Biochemist: The target is a bacterial enzyme, 6-carboxy-5,6,7,8-tetrahydropterin synthase, with this sequence: MPWLLKIVDSFGAAHFLRNYRGKCENLHGHNWRVELEVFGDKLDKTGLVLDFKLLKRILKEVLDRLDHRLINEIEPFDKINPSSENIARFIFEEVAGKLPEGVKVHSVTVWESDSACAKYFQE

The starting binder is an antibody Fv: VH: EVQLVQSGAEVKKPGASVKVSCKASGYTKTGPYAHWVRQAPGQGLEWIGYIYPYFGVTTYRRKFQGRVTMTADTSTSTVYMELSSLRSEDTAVYYCARPGGNYFPGTLAYWGQGTLVTVSS VL: DVQVTQSPSSLSASVGDRVTITCRSSQSLLNKKGKNLLSWYLHKPGKAPQLLIYEASNRASGVPDRFSGSGSGTDFTLTISSLQPEDFATYYCQQYHRKPYTFGQGTKVEIK

Where does it sit?

Structural biologist: On a patch of helices and loops where P76 and I80 lie among charged residues such as E75, K79 and E94. All structures and binding effects here are predicted rather than measured. H: and L: mark the binder's heavy and light chains, each numbered sequentially; unprefixed residues are the target's.

Biochemist: What does H:T58N do?

Structural biologist: H:T58, in CDR-H2, makes a backbone hydrogen bond to K79. The candidate is a poorer predicted binder. It has no reliable pose, so the cause is unclear.

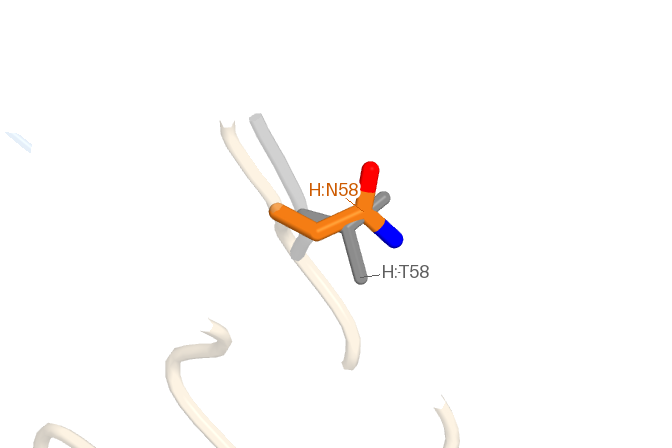
H:T58N, with the old side chain gray and the new orange; target residues, blue elsewhere, are too distant to appear. In every panel, a dashed line is a polar contact in that particular model; a bond that most other predictions lack is treated as absent in the text.

Biochemist: And H:F55Q with L:K99H?

Structural biologist: H:F55, in CDR-H2, nestles against P76, I80, N86 and R89, while L:K99, in CDR-L3, forms salt bridges with E75 and D78. Predicted binding is weaker, and the placement is uncertain. Losing either aromatic packing or charge pairing could be responsible.

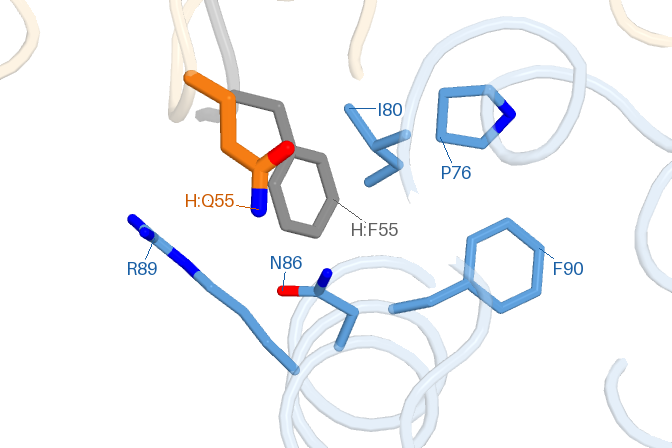
H:F55Q overlaid on the earlier pose, with P76, I80, N86, R89 and F90.

Biochemist: What about H:G101A?

Structural biologist: This CDR-H3 glycine grazes K98. Alanine is expected to hurt. No dependable pose emerges, but the loop may need glycine's flexibility or small size.

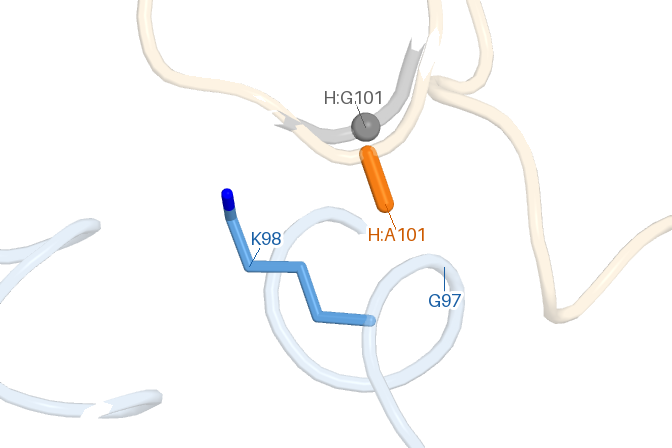
H:G101A beside G97 and K98.

Biochemist: Suppose H:K29S, H:F55Q, H:T59D and L:K99N come together?

Structural biologist: H:K29, in CDR-H1, brushes G97, and H:T59, in CDR-H2, hydrogen-bonds to K79; the other two supply the packing and salt bridges just described. The candidate comes out behind in the prediction. Its geometry is unresolved, though removing several contacting side chains is a plausible cause.

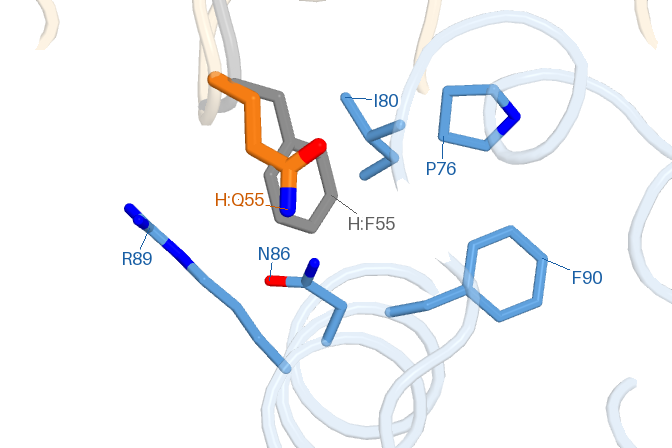
H:F55Q superimposed on the earlier pose near P76, I80 and R89.

Biochemist: How about H:T30E, H:P32V, H:F55V and H:G101E?

Structural biologist: In CDR-H1, H:T30 skims G97 and H:P32 rests on E94. H:F55 covers the patch around I80, and H:G101 grazes K98. The modelled interaction gets weaker, with no settled pose. Valine may be too small to replace the ring, but its effect is not isolated.

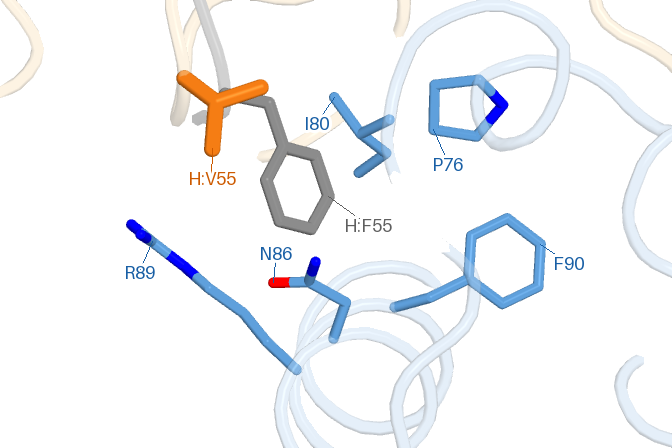
H:F55V overlaid on the earlier pose near P76, I80 and R89.

Biochemist: And H:K29E with H:Y50F?

Structural biologist: H:K29 lightly touches G97, and H:Y50, in CDR-H2, hydrogen-bonds to E75. This is a poorer predicted binder that cannot be placed reliably. Phenylalanine lacks the hydroxyl for that bond, although the charge reversal could also matter.

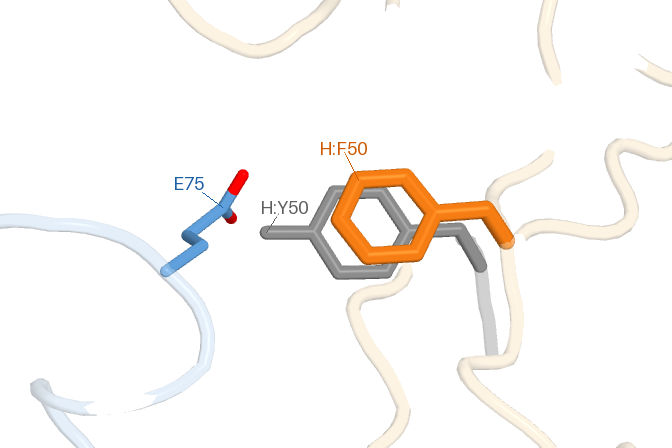
H:Y50F beside E75.

Biochemist: What happens with H:K29Q, H:Y52M, H:V57D and L:K32Y?

Structural biologist: In CDR-H2, H:Y52 lies against P76 and hydrogen-bonds to E94, while H:V57 leans on K79. H:K29 brushes G97, and L:K32, in CDR-L1, has no lasting contact. Predicted binding is weaker. Without a trustworthy pose, losing the tyrosine's double role is only one possible explanation.

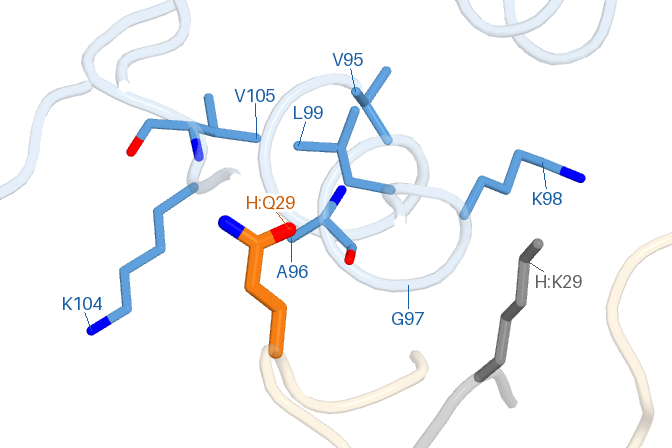
H:K29Q overlaid on the earlier pose near A96, G97 and K98.

Biochemist: What does H:V57T do alone?

Structural biologist: It replaces the valine lying against K79. The candidate comes out ahead in the prediction and becomes the current lead. Threonine keeps that contact, and H:F55 now also reaches F90. A similar branched shape with a hydroxyl probably suits this polar edge of the patch.

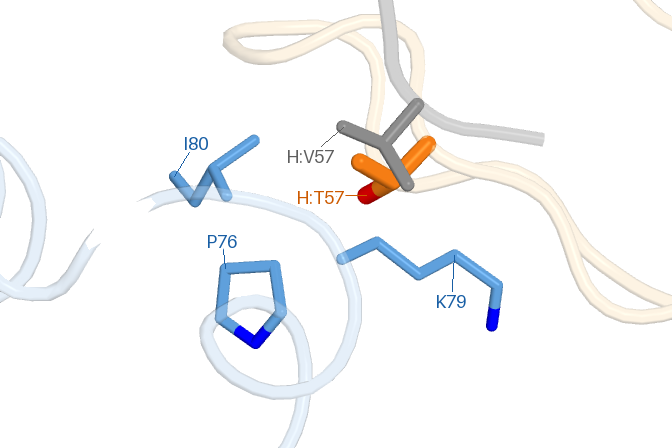
H:V57T with P76, K79 and I80.

Biochemist: And adding H:T58N with H:T107Y?

Structural biologist: H:T58 has its backbone bond to K79, while H:T107, in CDR-H3, has no stable contact. The modelled interaction gets stronger, so both join H:V57T in the current lead. H:N58 only grazes K79 and H:Y107 finds no steady partner. Elsewhere in CDR-H3, however, H:N102 now meets E61 and hydrogen-bonds to K98, and H:F104 rests on E75. Since H:T58N alone is unfavorable in the starting design, H:T107Y may be repositioning that loop, but the backgrounds differ, so credit is uncertain.

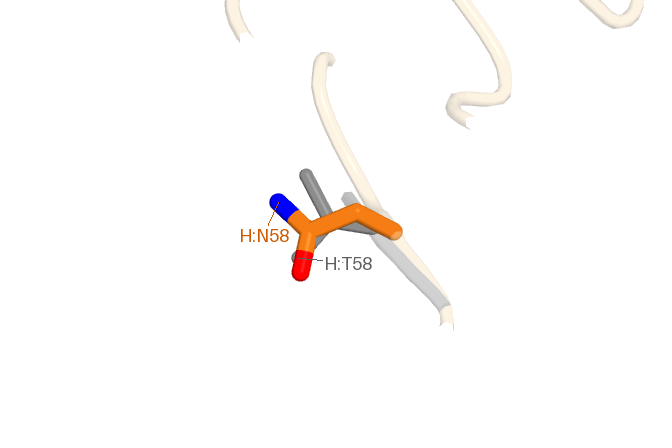
H:T58N, with no target residue near enough to show.

Biochemist: What about H:Y103P?

Structural biologist: This CDR-H3 tyrosine makes no consistent contact. Predicted binding is far weaker, with no reliable pose. Contacts do not explain it; proline may restrict the loop unfavorably in this particular background.

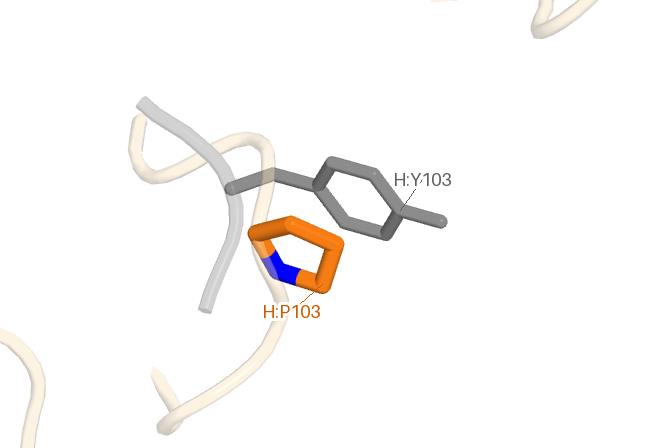
H:Y103P overlaid on the earlier pose, with no target residue close enough to show.

Biochemist: And H:T28S, H:K29R, H:Y52E and H:N102R?

Structural biologist: H:T28, in CDR-H1, skims G97, and H:K29 now lacks a steady partner. H:Y52 contacts P76 and F90 and bonds to E94, while H:N102 engages E61 and K98. The candidate is a far poorer predicted binder. Its pose is uncertain, but glutamate would remove aromatic packing and might repel E94, and the arginines could be unwelcome near K98.

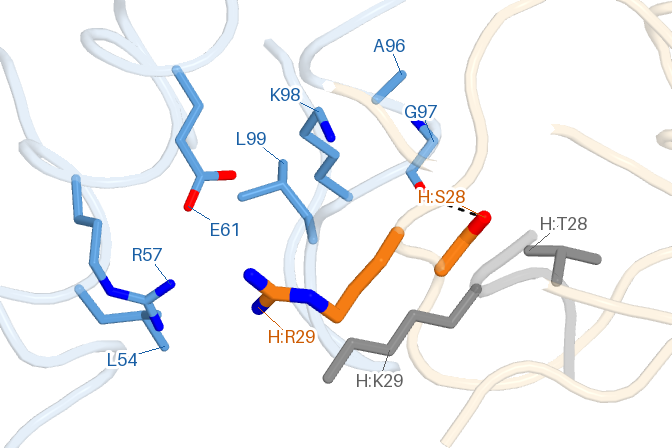
H:K29R and H:T28S with target residues including E61, G97 and K98.

Biochemist: How do H:P32S, H:Y52H, H:N58T and L:K35N fare?

Structural biologist: H:P32 just reaches E94, H:N58 grazes K79, and H:Y52 spans P76, F90 and E94. L:K35, in CDR-L1, has no regular contact. The set comes out behind in the prediction, and the pose shifts. H:H52 keeps only P76, H:T58 regains its backbone bond, and the other two hold nothing steadily. H:Y54 trades its backbone bond to R89 for packing, H:T57 loses I80, and H:N102 leaves E61 and leans on K98. The lost hydrogen bonds may outweigh the recovered one.

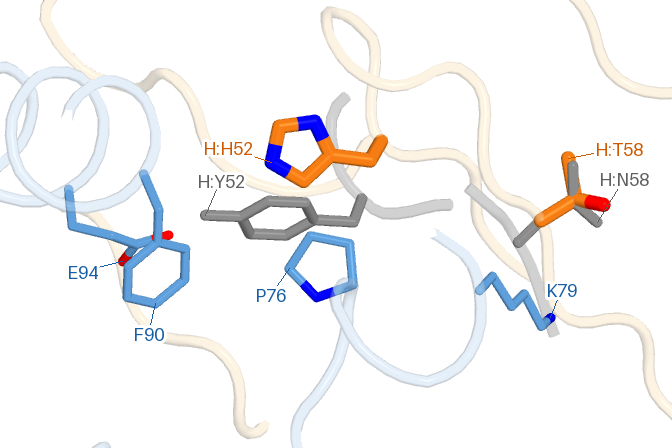
H:Y52H and H:N58T with P76, K79, F90 and E94.

Biochemist: What of H:P32A with L:H97F?

Structural biologist: H:P32 brushes E94, and L:H97, in CDR-L3, has no persistent contact. Predicted binding is about the same, so the current lead stays. Neither new residue engages the target steadily, and H:N102 loses its bond to K98, suggesting that this bond is not essential.

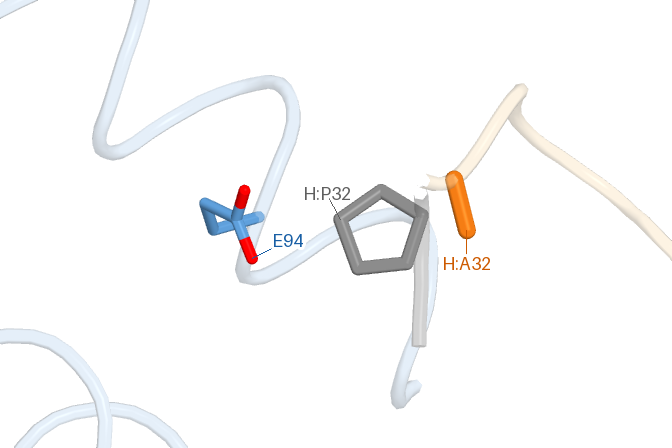
H:P32A beside E94.

Biochemist: And H:P53R, H:Y103P, L:L37A and L:Y101W?

Structural biologist: They sit in CDR-H2, CDR-H3, CDR-L1 and CDR-L3 respectively, and none of the old residues has a stable contact. This is a far better predicted binder, and all four enter the current lead. Only H:P103 engages the target, lying against R65. H:K29 gains packing with G97, while H:Y52 loses F90 and H:N102 releases E61 and K98. Because the proline alone is strongly unfavorable, one or more of its companions probably reshape the loops to accommodate it.

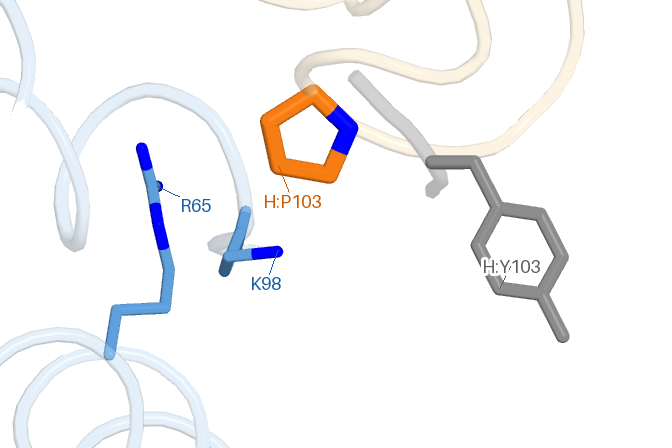
H:Y103P with R65 and K98, the earlier binder overlaid on the candidate's pose.

Biochemist: What do H:K29Y and H:F104R do?

Structural biologist: H:K29 now rests on G97 and hydrogen-bonds to the backbone of A96; H:F104 no longer has a steady contact. The pair is expected to hurt. H:Y29 lies against G97 and K98 without that bond, and H:R104 puts positive charge near R65. The lost bond or the repulsion may outweigh gains elsewhere: H:Y27 against E101, H:Y52 against F90, and a salt bridge from L:K99 to E75.

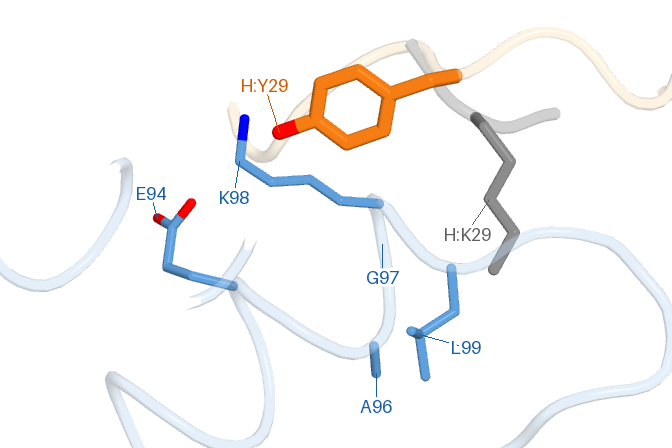
H:K29Y near A96, G97 and K98.

Biochemist: And H:T57S?

Structural biologist: H:T57 sits against K79 and I80. The modelled interaction gets much weaker. Serine only skims those residues and P76, although H:Y52 gains F90 and L:K99 pairs with E75. Threonine's methyl group probably provides packing that serine cannot.

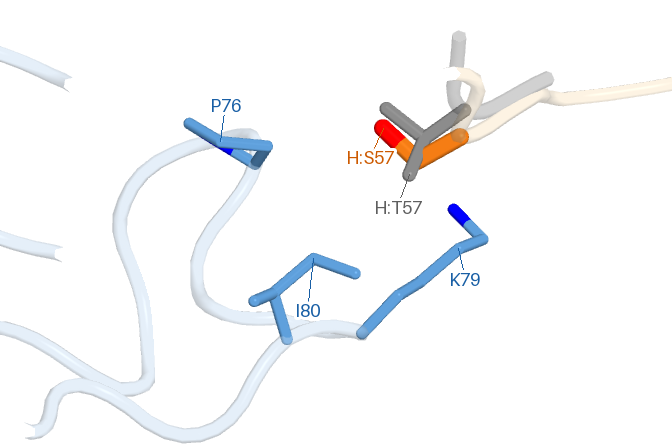
H:T57S with P76, K79 and I80.

Biochemist: What about H:F55Y?

Structural biologist: The phenylalanine fits among P76, I80, N86, R89 and F90. Tyrosine comes out far behind in the prediction. There is no dependable pose, but the pocket may lack room or a partner for the hydroxyl.

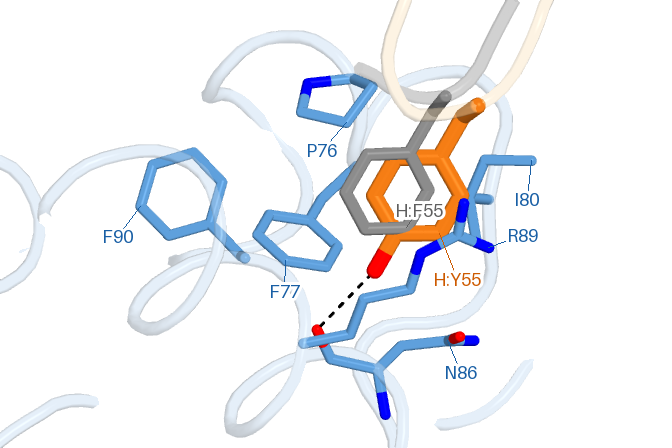
H:F55Y among P76, F77, I80, N86, R89 and F90.

Biochemist: Which design is best overall?

Structural biologist: The one carrying H:P53R, H:V57T, H:T58N, H:Y103P, H:T107Y, L:L37A and L:Y101W. Its predicted binding is far stronger than the starting design's, with moderate confidence in the interface. Its sequence is: VH: EVQLVQSGAEVKKPGASVKVSCKASGYTKTGPYAHWVRQAPGQGLEWIGYIYRYFGTNTYRRKFQGRVTMTADTSTSTVYMELSSLRSEDTAVYYCARPGGNPFPGYLAYWGQGTLVTVSS VL: DVQVTQSPSSLSASVGDRVTITCRSSQSLLNKKGKNALSWYLHKPGKAPQLLIYEASNRASGVPDRFSGSGSGTDFTLTISSLQPEDFATYYCQQYHRKPWTFGQGTKVEIK

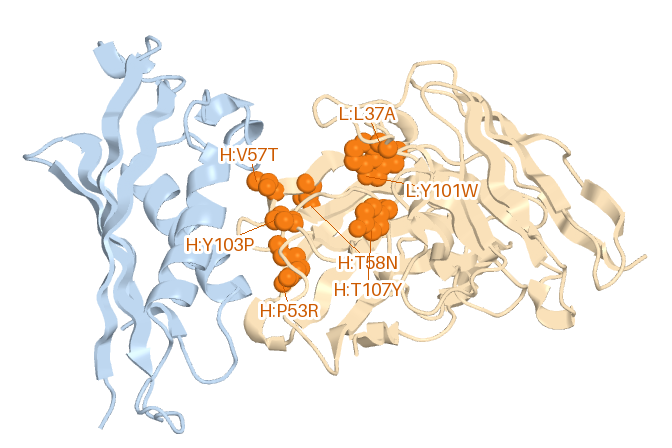
The final complex, with the target pale blue, the binder pale orange and the changed side chains as orange spheres.

Biochemist: So what does this target want from a binder?

Structural biologist: The predictions favor an interface centered on CDR-H2. Single changes give the clearest support to phenylalanine at H:55, in the pocket around P76, I80 and F90, and to threonine at H:57, branched yet polar, against K79 and I80.

Around them, tyrosines combine packing with hydrogen bonds: H:Y33 and H:Y50 bond to E75, H:Y52 bonds to E94, and H:Y54 lies against E93 and E94 with a backbone bond to R89. H:T59 bonds to K79 and H:K29 to the backbone of A96, though none of these roles is tested alone. Proline at H:103 meets R65, but is favored only with its accompanying changes.

The predictions argue against adding a hydroxyl to H:F55, trimming H:T57 or enlarging H:G101. Less certainly, they disfavor removing the ring at H:55, replacing H:Y52 or placing positive charge beside R65.